A minibinder against a phosphoadenosine phosphosulfate reductase family protein

The starting design is a 69-residue minibinder that lays three helices against a largely helical face of its target, a phosphoadenosine phosphosulfate reductase family protein from Gammaproteobacteria. All structures and changes in binding described here come from computation, not measurement.

Target sequence: NQFVLSSSLGIQAAVCLPLLTRQYPDIPVILTETGYLFPETYQFIDELTSSLQLNLIVYRAEISSSWQEARSGKLWLQGIEGIERYNQINKDAPMERALKELQAKTWFAGLRLQQ

Starting design: SLHKTFNKMKDFIQYIIKRFQKAMKKKYGGKKVSIKQSLSDIEDFLEDNGYFDRFEKLLKQYEKEAASQ

Structure prediction before any mutation:
Amino acid sequence: NQFVLSSSLGIQAAVCLPLLTRQYPDIPVILTETGYLFPETYQFIDELTSSLQLNLIVYRAEISSSWQEARSGKLWLQGIEGIERYNQINKDAPMERALKELQAKTWFAGLRLQQ
Amino acid sequence: SLHKTFNKMKDFIQYIIKRFQKAMKKKYGGKKVSIKQSLSDIEDFLEDNGYFDRFEKLLKQYEKEAASQ
Repeated sequence: NQFVLSSSLGIQAAVCLPLLTRQYPDIPVILTETGYLFPETYQFIDELTSSLQLNLIVYRAEISSSWQEARSGKLWLQGIEGIERYNQINKDAPMERALKELQAKTWFAGLRLQQ
Repeated sequence: SLHKTFNKMKDFIQYIIKRFQKAMKKKYGGKKVSIKQSLSDIEDFLEDNGYFDRFEKLLKQYEKEAASQ
């Protein structure tokens, strides 16, 4: 498939996905799971995935959040450079890996077109 | 209950789906449109009808009830 959808599964995605999946039921939905979501968010993701029969594909950083903290501390508390490094490890790199492994041609981030 | 709140969300989603499908049939007559156009139409439809705001209330209720269990 040429198209993938990445989603934080926030409010806009949760309402848009039902409409989109009626037309494209097998569209891969990529969740970049950082390890820092609230338990309630995981419960909602499970309910939504089951209800819509989503093709949910979860990607994570190559090392766990605990191992990252042991190596580098809490990056999000280390200024702009720390935040950028946090995002690279936990969001950007897993997303790049997902796009490559799924052979995606077109990527929708949030429900906005990205190329 | 948490299950009941999720069922209210599901009922609202089904209502929205039916209305969206009717609007798209009227607009395109059953012709297939690109995924890019579908996403644009979906966003416009939900925004124009205030459905993002209405769904947000249900989702916040769901999250509050889940946190209390």

The binder's first helix runs from Phe6 and Met9, on target Phe44, to Ile16, Ile17 and Phe20, around target Leu19. Its second helix sets Ile35 among the target's aromatic Phe3, Tyr24 and Phe108, and Ile42 and Leu46 over target Cys16 and Leu19. The third covers target Ile11, Val15, Glu40 and Phe44. Each variant is made from and compared with the reference, the best design so far.

Introducing Glu43Asp into the binder decreases its predicted affinity. The glutamate only grazes target Leu111 and Arg112, whereas the shorter aspartate hydrogen-bonds to target Gln12. The binder shifts, and its Val33 loses a backbone hydrogen bond to target Tyr24, so the new bond may not repay the rearrangement.

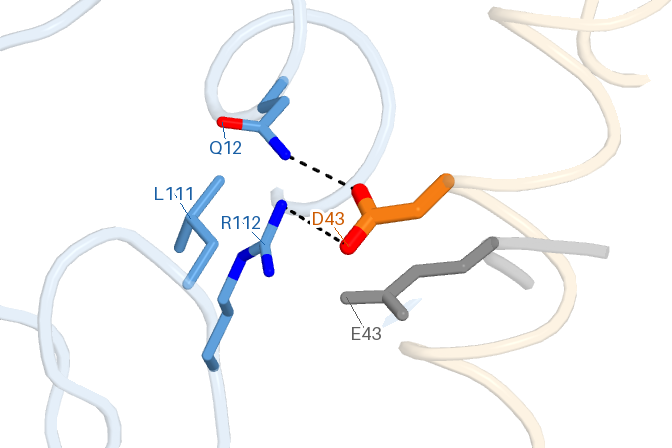
Glu43Asp is shown with the old side chain gray, the new one orange, and target Gln12, Leu111 and Arg112 blue. The close-ups each come from a single predicted structure, whose polar contacts are dashed; a bond that most other predictions lack is treated as absent in the text.

Carrying Ile13Leu + Phe20His + Phe55Leu, the binder is expected to attach far less firmly. The original residues cover target Pro18, Leu19, Ala14 and Val15, but the variant cannot be placed reliably. Giving up two nonpolar rings plausibly weakens this hydrophobic cover, though no single change can be blamed.

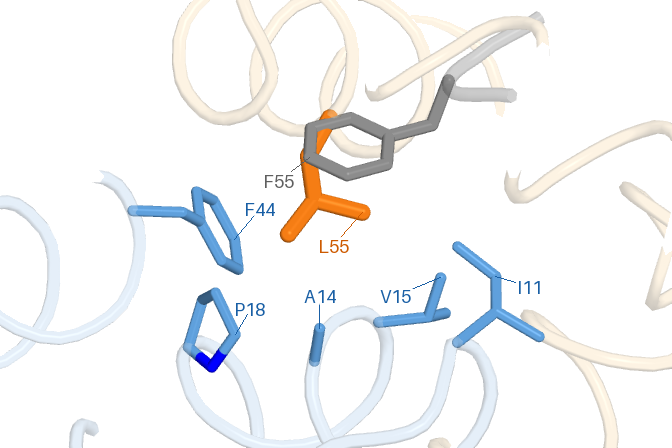
Phe55Leu is shown with target Ile11, Ala14, Val15 and Phe44.

For Leu59Tyr, the predicted effect on binding is favorable. This third-helix position rests against target Ile11 and Phe44 both before and after. The broader aromatic ring probably fills the space beside them better than leucine does. The variant becomes the reference.

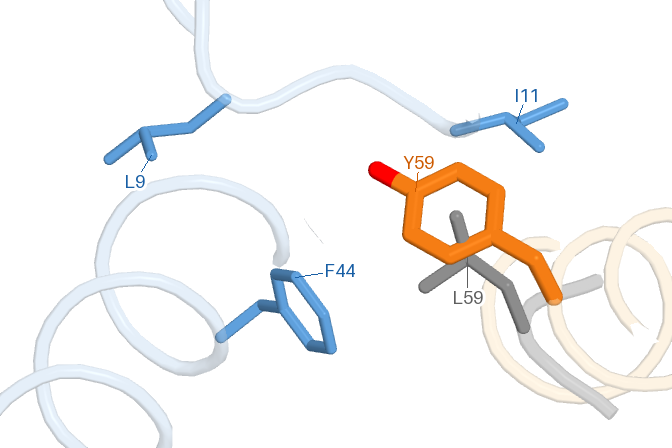
Leu59Tyr is shown with target Leu9, Ile11 and Phe44.

Introducing Lys10Ile + Ser38Thr increases the computed affinity. In the first helix, a lysine that skims target Ser51 becomes an isoleucine seated on Ser51 and Leu52, and binder Ile13 now reaches that leucine too. In the second, threonine trades serine's hydrogen bond to target Gln23 for packing against it. Added nonpolar contact may explain the gain, and both changes are carried forward.

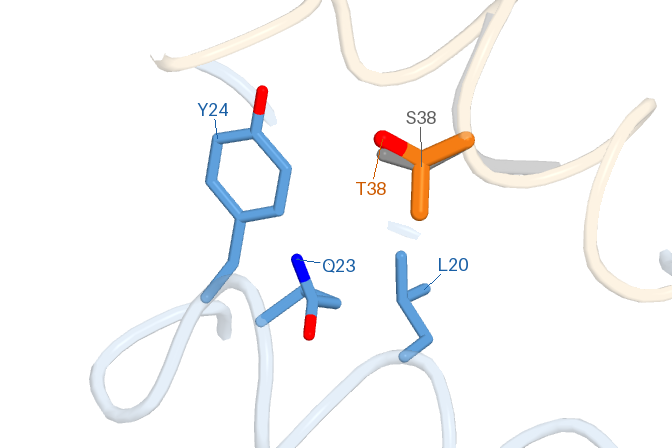
Ser38Thr is shown with target Leu20, Gln23 and Tyr24.

With Leu46Glu + Ala66Ser, the binder is predicted to hold less firmly. Binder Leu46 lies across target Val15, Cys16 and Leu19, and glutamate keeps none of these contacts. Serine, near the binder's end, still meets target Glu40. The likelier culprit is therefore the charge, which is costly to bury on a nonpolar patch.

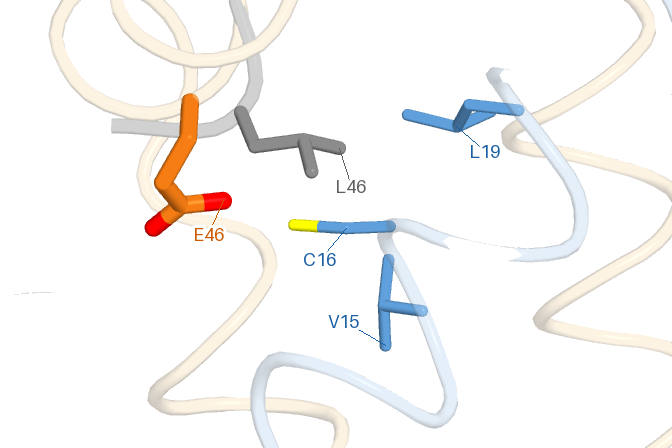
Leu46Glu is shown with target Val15, Cys16 and Leu19.

The computed verdict on Glu56Arg + Ala67Glu is neutral, so the reference stays. Arginine leans on target Ile11 as glutamate does, and binder position 67 makes no lasting contact either way. Tolerance of a reversed charge suggests that position 56 contributes mainly through the carbon stem of its side chain.

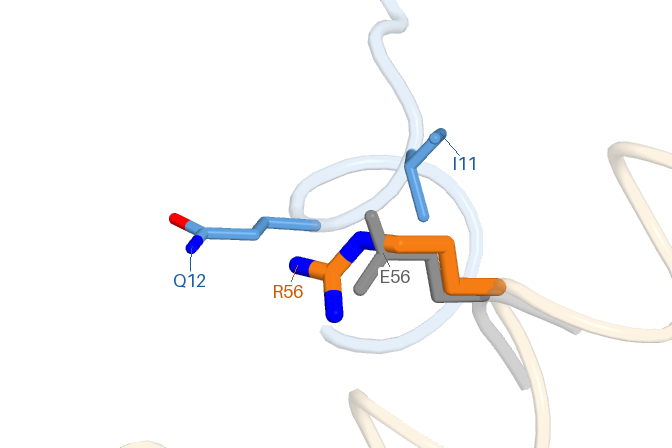
Glu56Arg is shown with target Ile11 and Gln12.

Introducing Phe6Met + Ile35Pro + Lys36Glu raises the predicted affinity. Methionine keeps target Phe44 and Glu47 while exchanging Leu48 for Gln43. Proline, which has no backbone amide hydrogen, loses the hydrogen bond to target Tyr24 but nestles among Phe3, Tyr24, Ile27 and Phe108. Glutamate lies against target Phe3 and Phe108, where lysine has no stable partner. Fuller coverage of this aromatic cluster may be the benefit, though the changes cannot be separated. All three enter the reference.

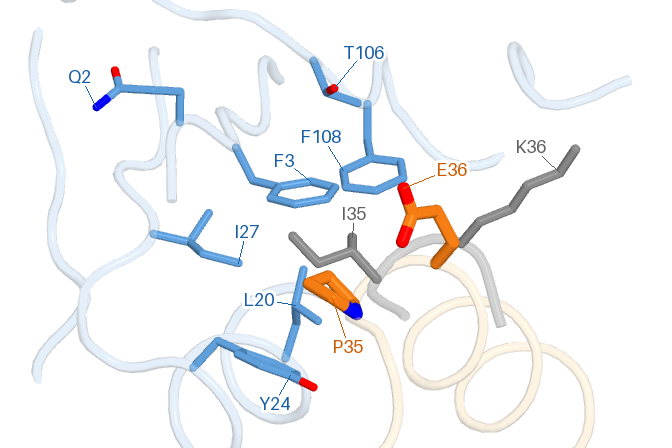
Ile35Pro and Lys36Glu are shown with target Phe3, Tyr24, Ile27 and Phe108.

Carrying Ile13Leu + Gln21Ile + Met24Lys, the binder is modelled to attach about as firmly, but in a different orientation. Binder position 13 moves from target Pro18 and Leu52 to Cys16, while positions 21 and 24 lose their faint contacts with target Arg22 and Gln23. A similar outcome can thus conceal a different interface. The changes are not kept.

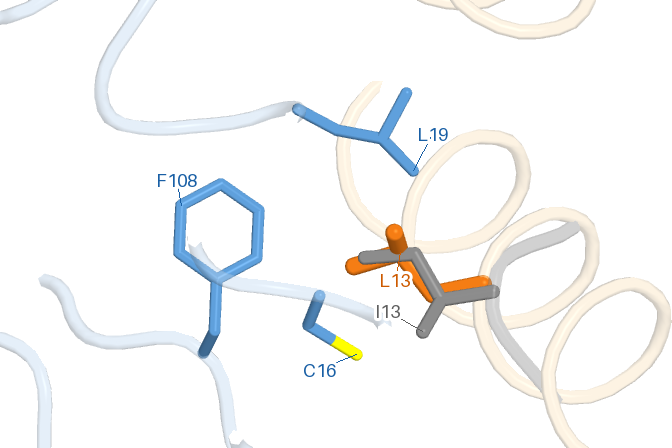
Ile13Leu is shown with target Cys16, Leu19 and Phe108, the old binder superimposed on the new pose.

Gln21Ile + Met24Lys comes out neutral in the prediction and is set aside. Isoleucine finds no consistent partner, and lysine brushes target Ile11, whereas methionine brushes Gln23. The binder again sits differently, so relocation does not require Ile13Leu.

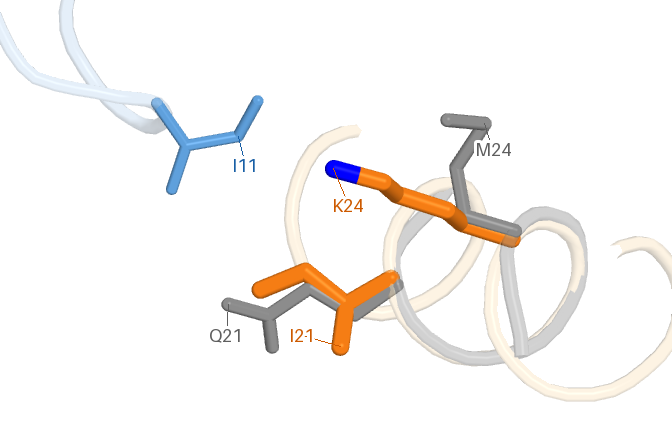
Gln21Ile and Met24Lys are shown with target Ile11, the old binder superimposed on the new pose.

Introducing Phe20Arg + Leu39Lys + Tyr59Pro sharply lowers the predicted affinity, and no dependable placement emerges. Charges replace a ring on target Leu19 and a leucine lightly touching target Leu20 and Phe108. Proline removes the ring on target Ile11 and Phe44 and may distort the binder's third helix. Any of these could contribute.

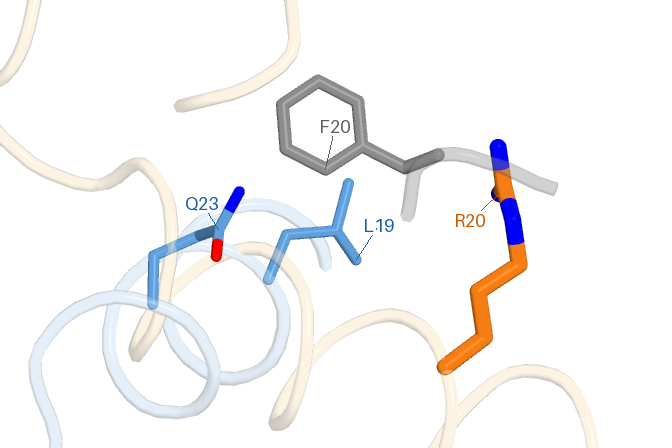
Phe20Arg is shown with target Leu19 and Gln23, the variant superimposed on the earlier design's pose.

With Glu43Phe, the binder is expected to attach with about equal firmness. Glutamate sits at the fringe of target Cys16 and Leu111, and phenylalanine settles against Leu111. The closer nonpolar contact brings no evident advantage, and the reference stands.

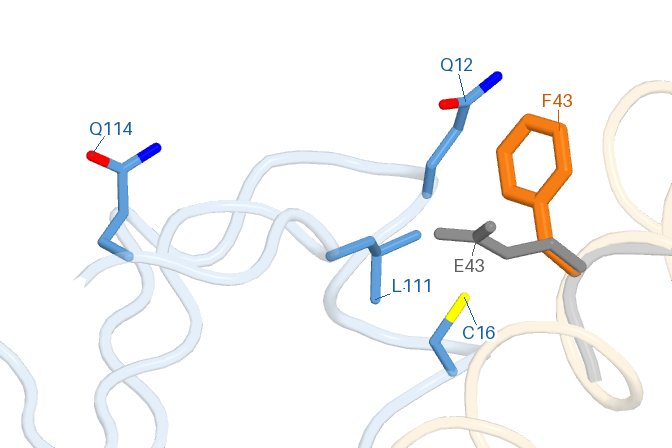
Glu43Phe is shown with target Gln12, Cys16, Leu111 and Gln114.

For Ile13Leu + Glu43Phe, the computed effect is neutral. Leucine keeps target Leu52 and swaps Pro18 for Val15, while phenylalanine now rests on target Arg112. The ring's change of partner suggests that it has no well-defined pocket. Neither change is retained.

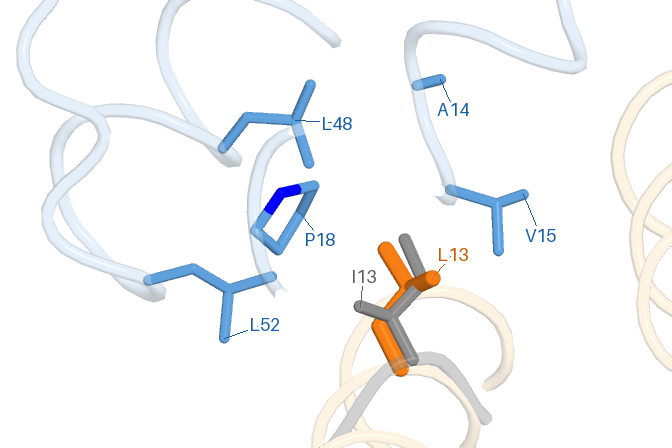
Ile13Leu is shown with target Val15, Pro18 and Leu52.

Introducing Ile10Asn + Gln14Glu + Ile42Leu greatly decreases the modelled affinity. Asparagine gives up isoleucine's contacts with target Glu47, Leu48 and Leu52. Binder position 14 also leaves target Leu52, forming a salt bridge with Arg22, and position 42 trades target Leu20 for Val15 as the binder shifts. Uncovering the target's Leu48 and Leu52 probably costs more than the salt bridge returns.

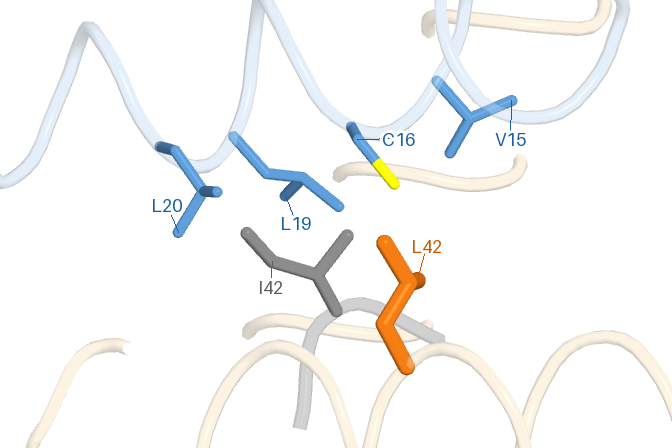
Ile42Leu is shown with target Val15, Cys16, Leu19 and Leu20.

Carrying Ile13Leu + Ile16Leu, the binder is predicted to hold about as firmly. Its position 13 again trades target Pro18 for Val15, and position 16 loosens on target Leu19. Binder Ile17 and Phe45 pick up target Pro18 and Leu19 respectively, which may compensate. The reference is unchanged.

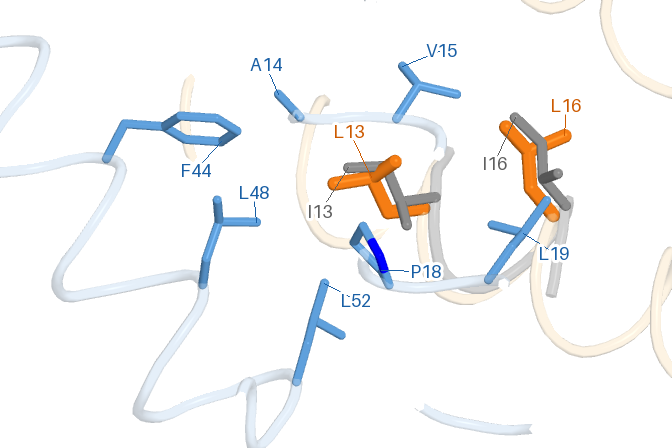
Ile13Leu and Ile16Leu are shown with target Val15, Pro18, Leu19 and Leu52.

The prediction for Ile10Gly is strongly unfavorable. Without a side chain, the position loses target Glu47, Leu48 and Leu52, and binder Met6 also slips off target Gln43 and Phe44. This lone change shows that position 10 matters, although glycine may both remove packing and destabilize the helix.

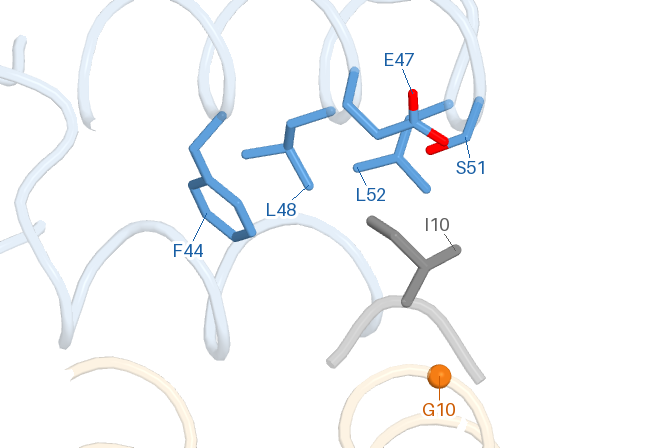
Ile10Gly is shown with target Phe44, Glu47, Leu48, Ser51 and Leu52.

Introducing Gln21Ile leaves the predicted affinity essentially unchanged. A glancing contact with target Arg22 disappears, and the binder adopts a different placement, as in both earlier variants containing this change. The local contacts do not explain the move, and glutamine stays.

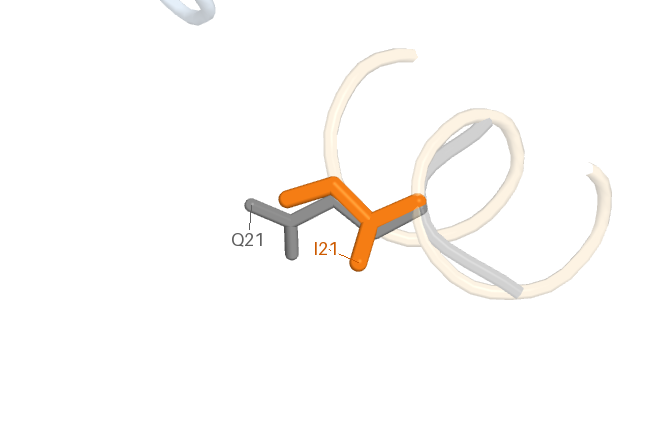
Gln21Ile is shown with the old binder superimposed on the new pose and no target residue near enough to draw.

With Ile13Thr + Ile17Val + Glu56Asp, the binder is expected to attach much less firmly. Threonine still meets target Pro18 and Leu52, valine keeps target Leu19 and Arg22 and adds Pro18, and aspartate scarcely reaches target Ile11. Binder Met6 and Glu36 lose target Phe44 and Phe3 respectively. These differences only partly explain so large a drop; smaller side chains and a hydroxyl in nonpolar surroundings may add to it.

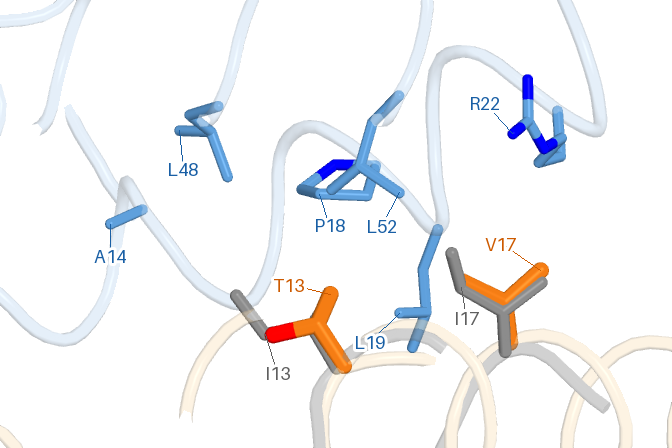
Ile17Val and Ile13Thr are shown with target Pro18, Leu19, Arg22 and Leu52.

The computed effect of Phe20Met is unfavorable. Methionine still touches target Leu19, but the binder shifts: its Ile13 leaves target Pro18 and Leu52, and its Ile16 leaves Leu19. The rigid phenyl ring may seat the first helix in a way that a flexible chain cannot.

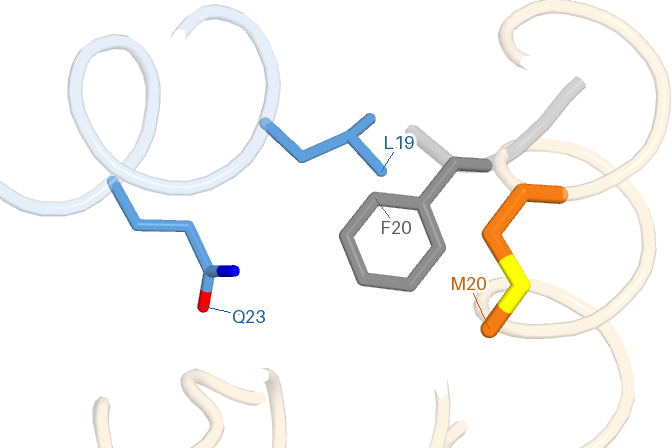
Phe20Met is shown with target Leu19 and Gln23.

Introducing Pro35Phe + Leu39Met + Phe52Glu makes little difference to the predicted affinity. Phenylalanine stays against target Phe3, Tyr24 and Ile27 and restores the backbone hydrogen bond to Tyr24, while methionine closes on target Leu20. Glutamate keeps target Gln12 but loses Cys16, and binder Ile13 and Gln14 leave target Leu52. Gains and losses may cancel, and the variant is not adopted.

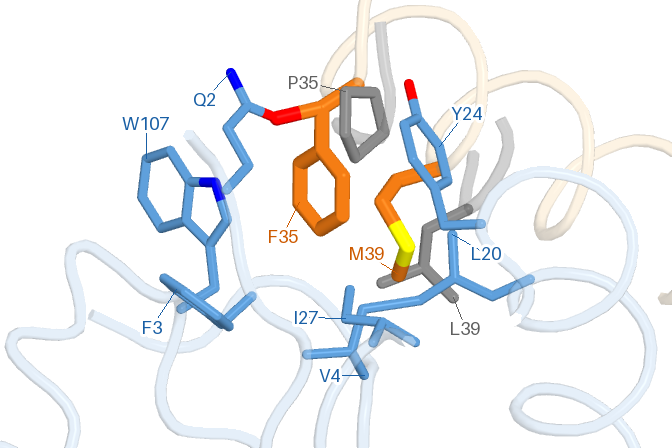
Pro35Phe and Leu39Met are shown with target Phe3, Leu20, Tyr24 and Ile27.

The best design overall carries Phe6Met + Lys10Ile + Ile35Pro + Lys36Glu + Ser38Thr + Leu59Tyr. It is predicted to bind far better than the starting design, and its interface is modelled with confidence.

Final design: SLHKTMNKMIDFIQYIIKRFQKAMKKKYGGKKVSPEQTLSDIEDFLEDNGYFDRFEKLYKQYEKEAASQ

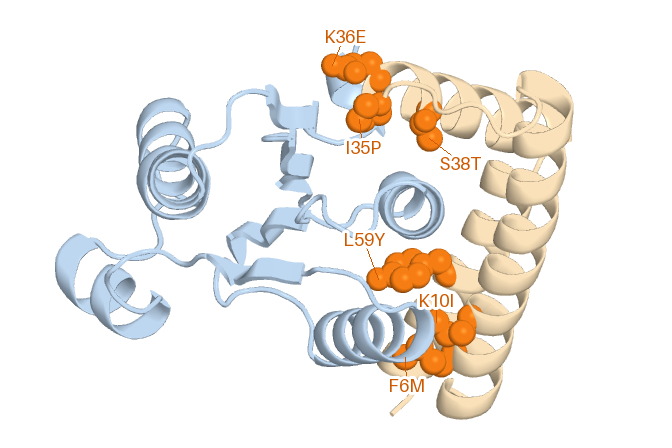
The whole final complex is shown with the target pale blue, the binder pale orange, and side chains that differ from the start as orange spheres.

For this target, the predictions favor broad nonpolar coverage. Single changes give the clearest evidence, supporting isoleucine at binder position 10 against target Leu48 and Leu52, phenylalanine at 20 against target Leu19, and tyrosine at 59 against target Ile11 and Phe44. Combined changes suggest keeping substantial aliphatic side chains at binder positions 13, 16, 17 and 46, over the target stretch from Val15 to Leu19, with leucine tolerated at 13 and 16. Binder position 56 appears to suit a long side chain of either charge.

The predictions also favor covering target Phe3, Tyr24 and Phe108. Binder Pro35 and Glu36 do this, though their benefit is seen only together with Met6, just as that of Thr38 is seen only with Ile10. They disfavor glycine at binder position 10, methionine at 20 and aspartate at 43, along with combinations that put polar or charged groups at 10, 13, 20 or 46, or proline within the third helix. A new hydrogen bond or salt bridge is not enough in these predictions when the surrounding hydrophobic packing is disturbed.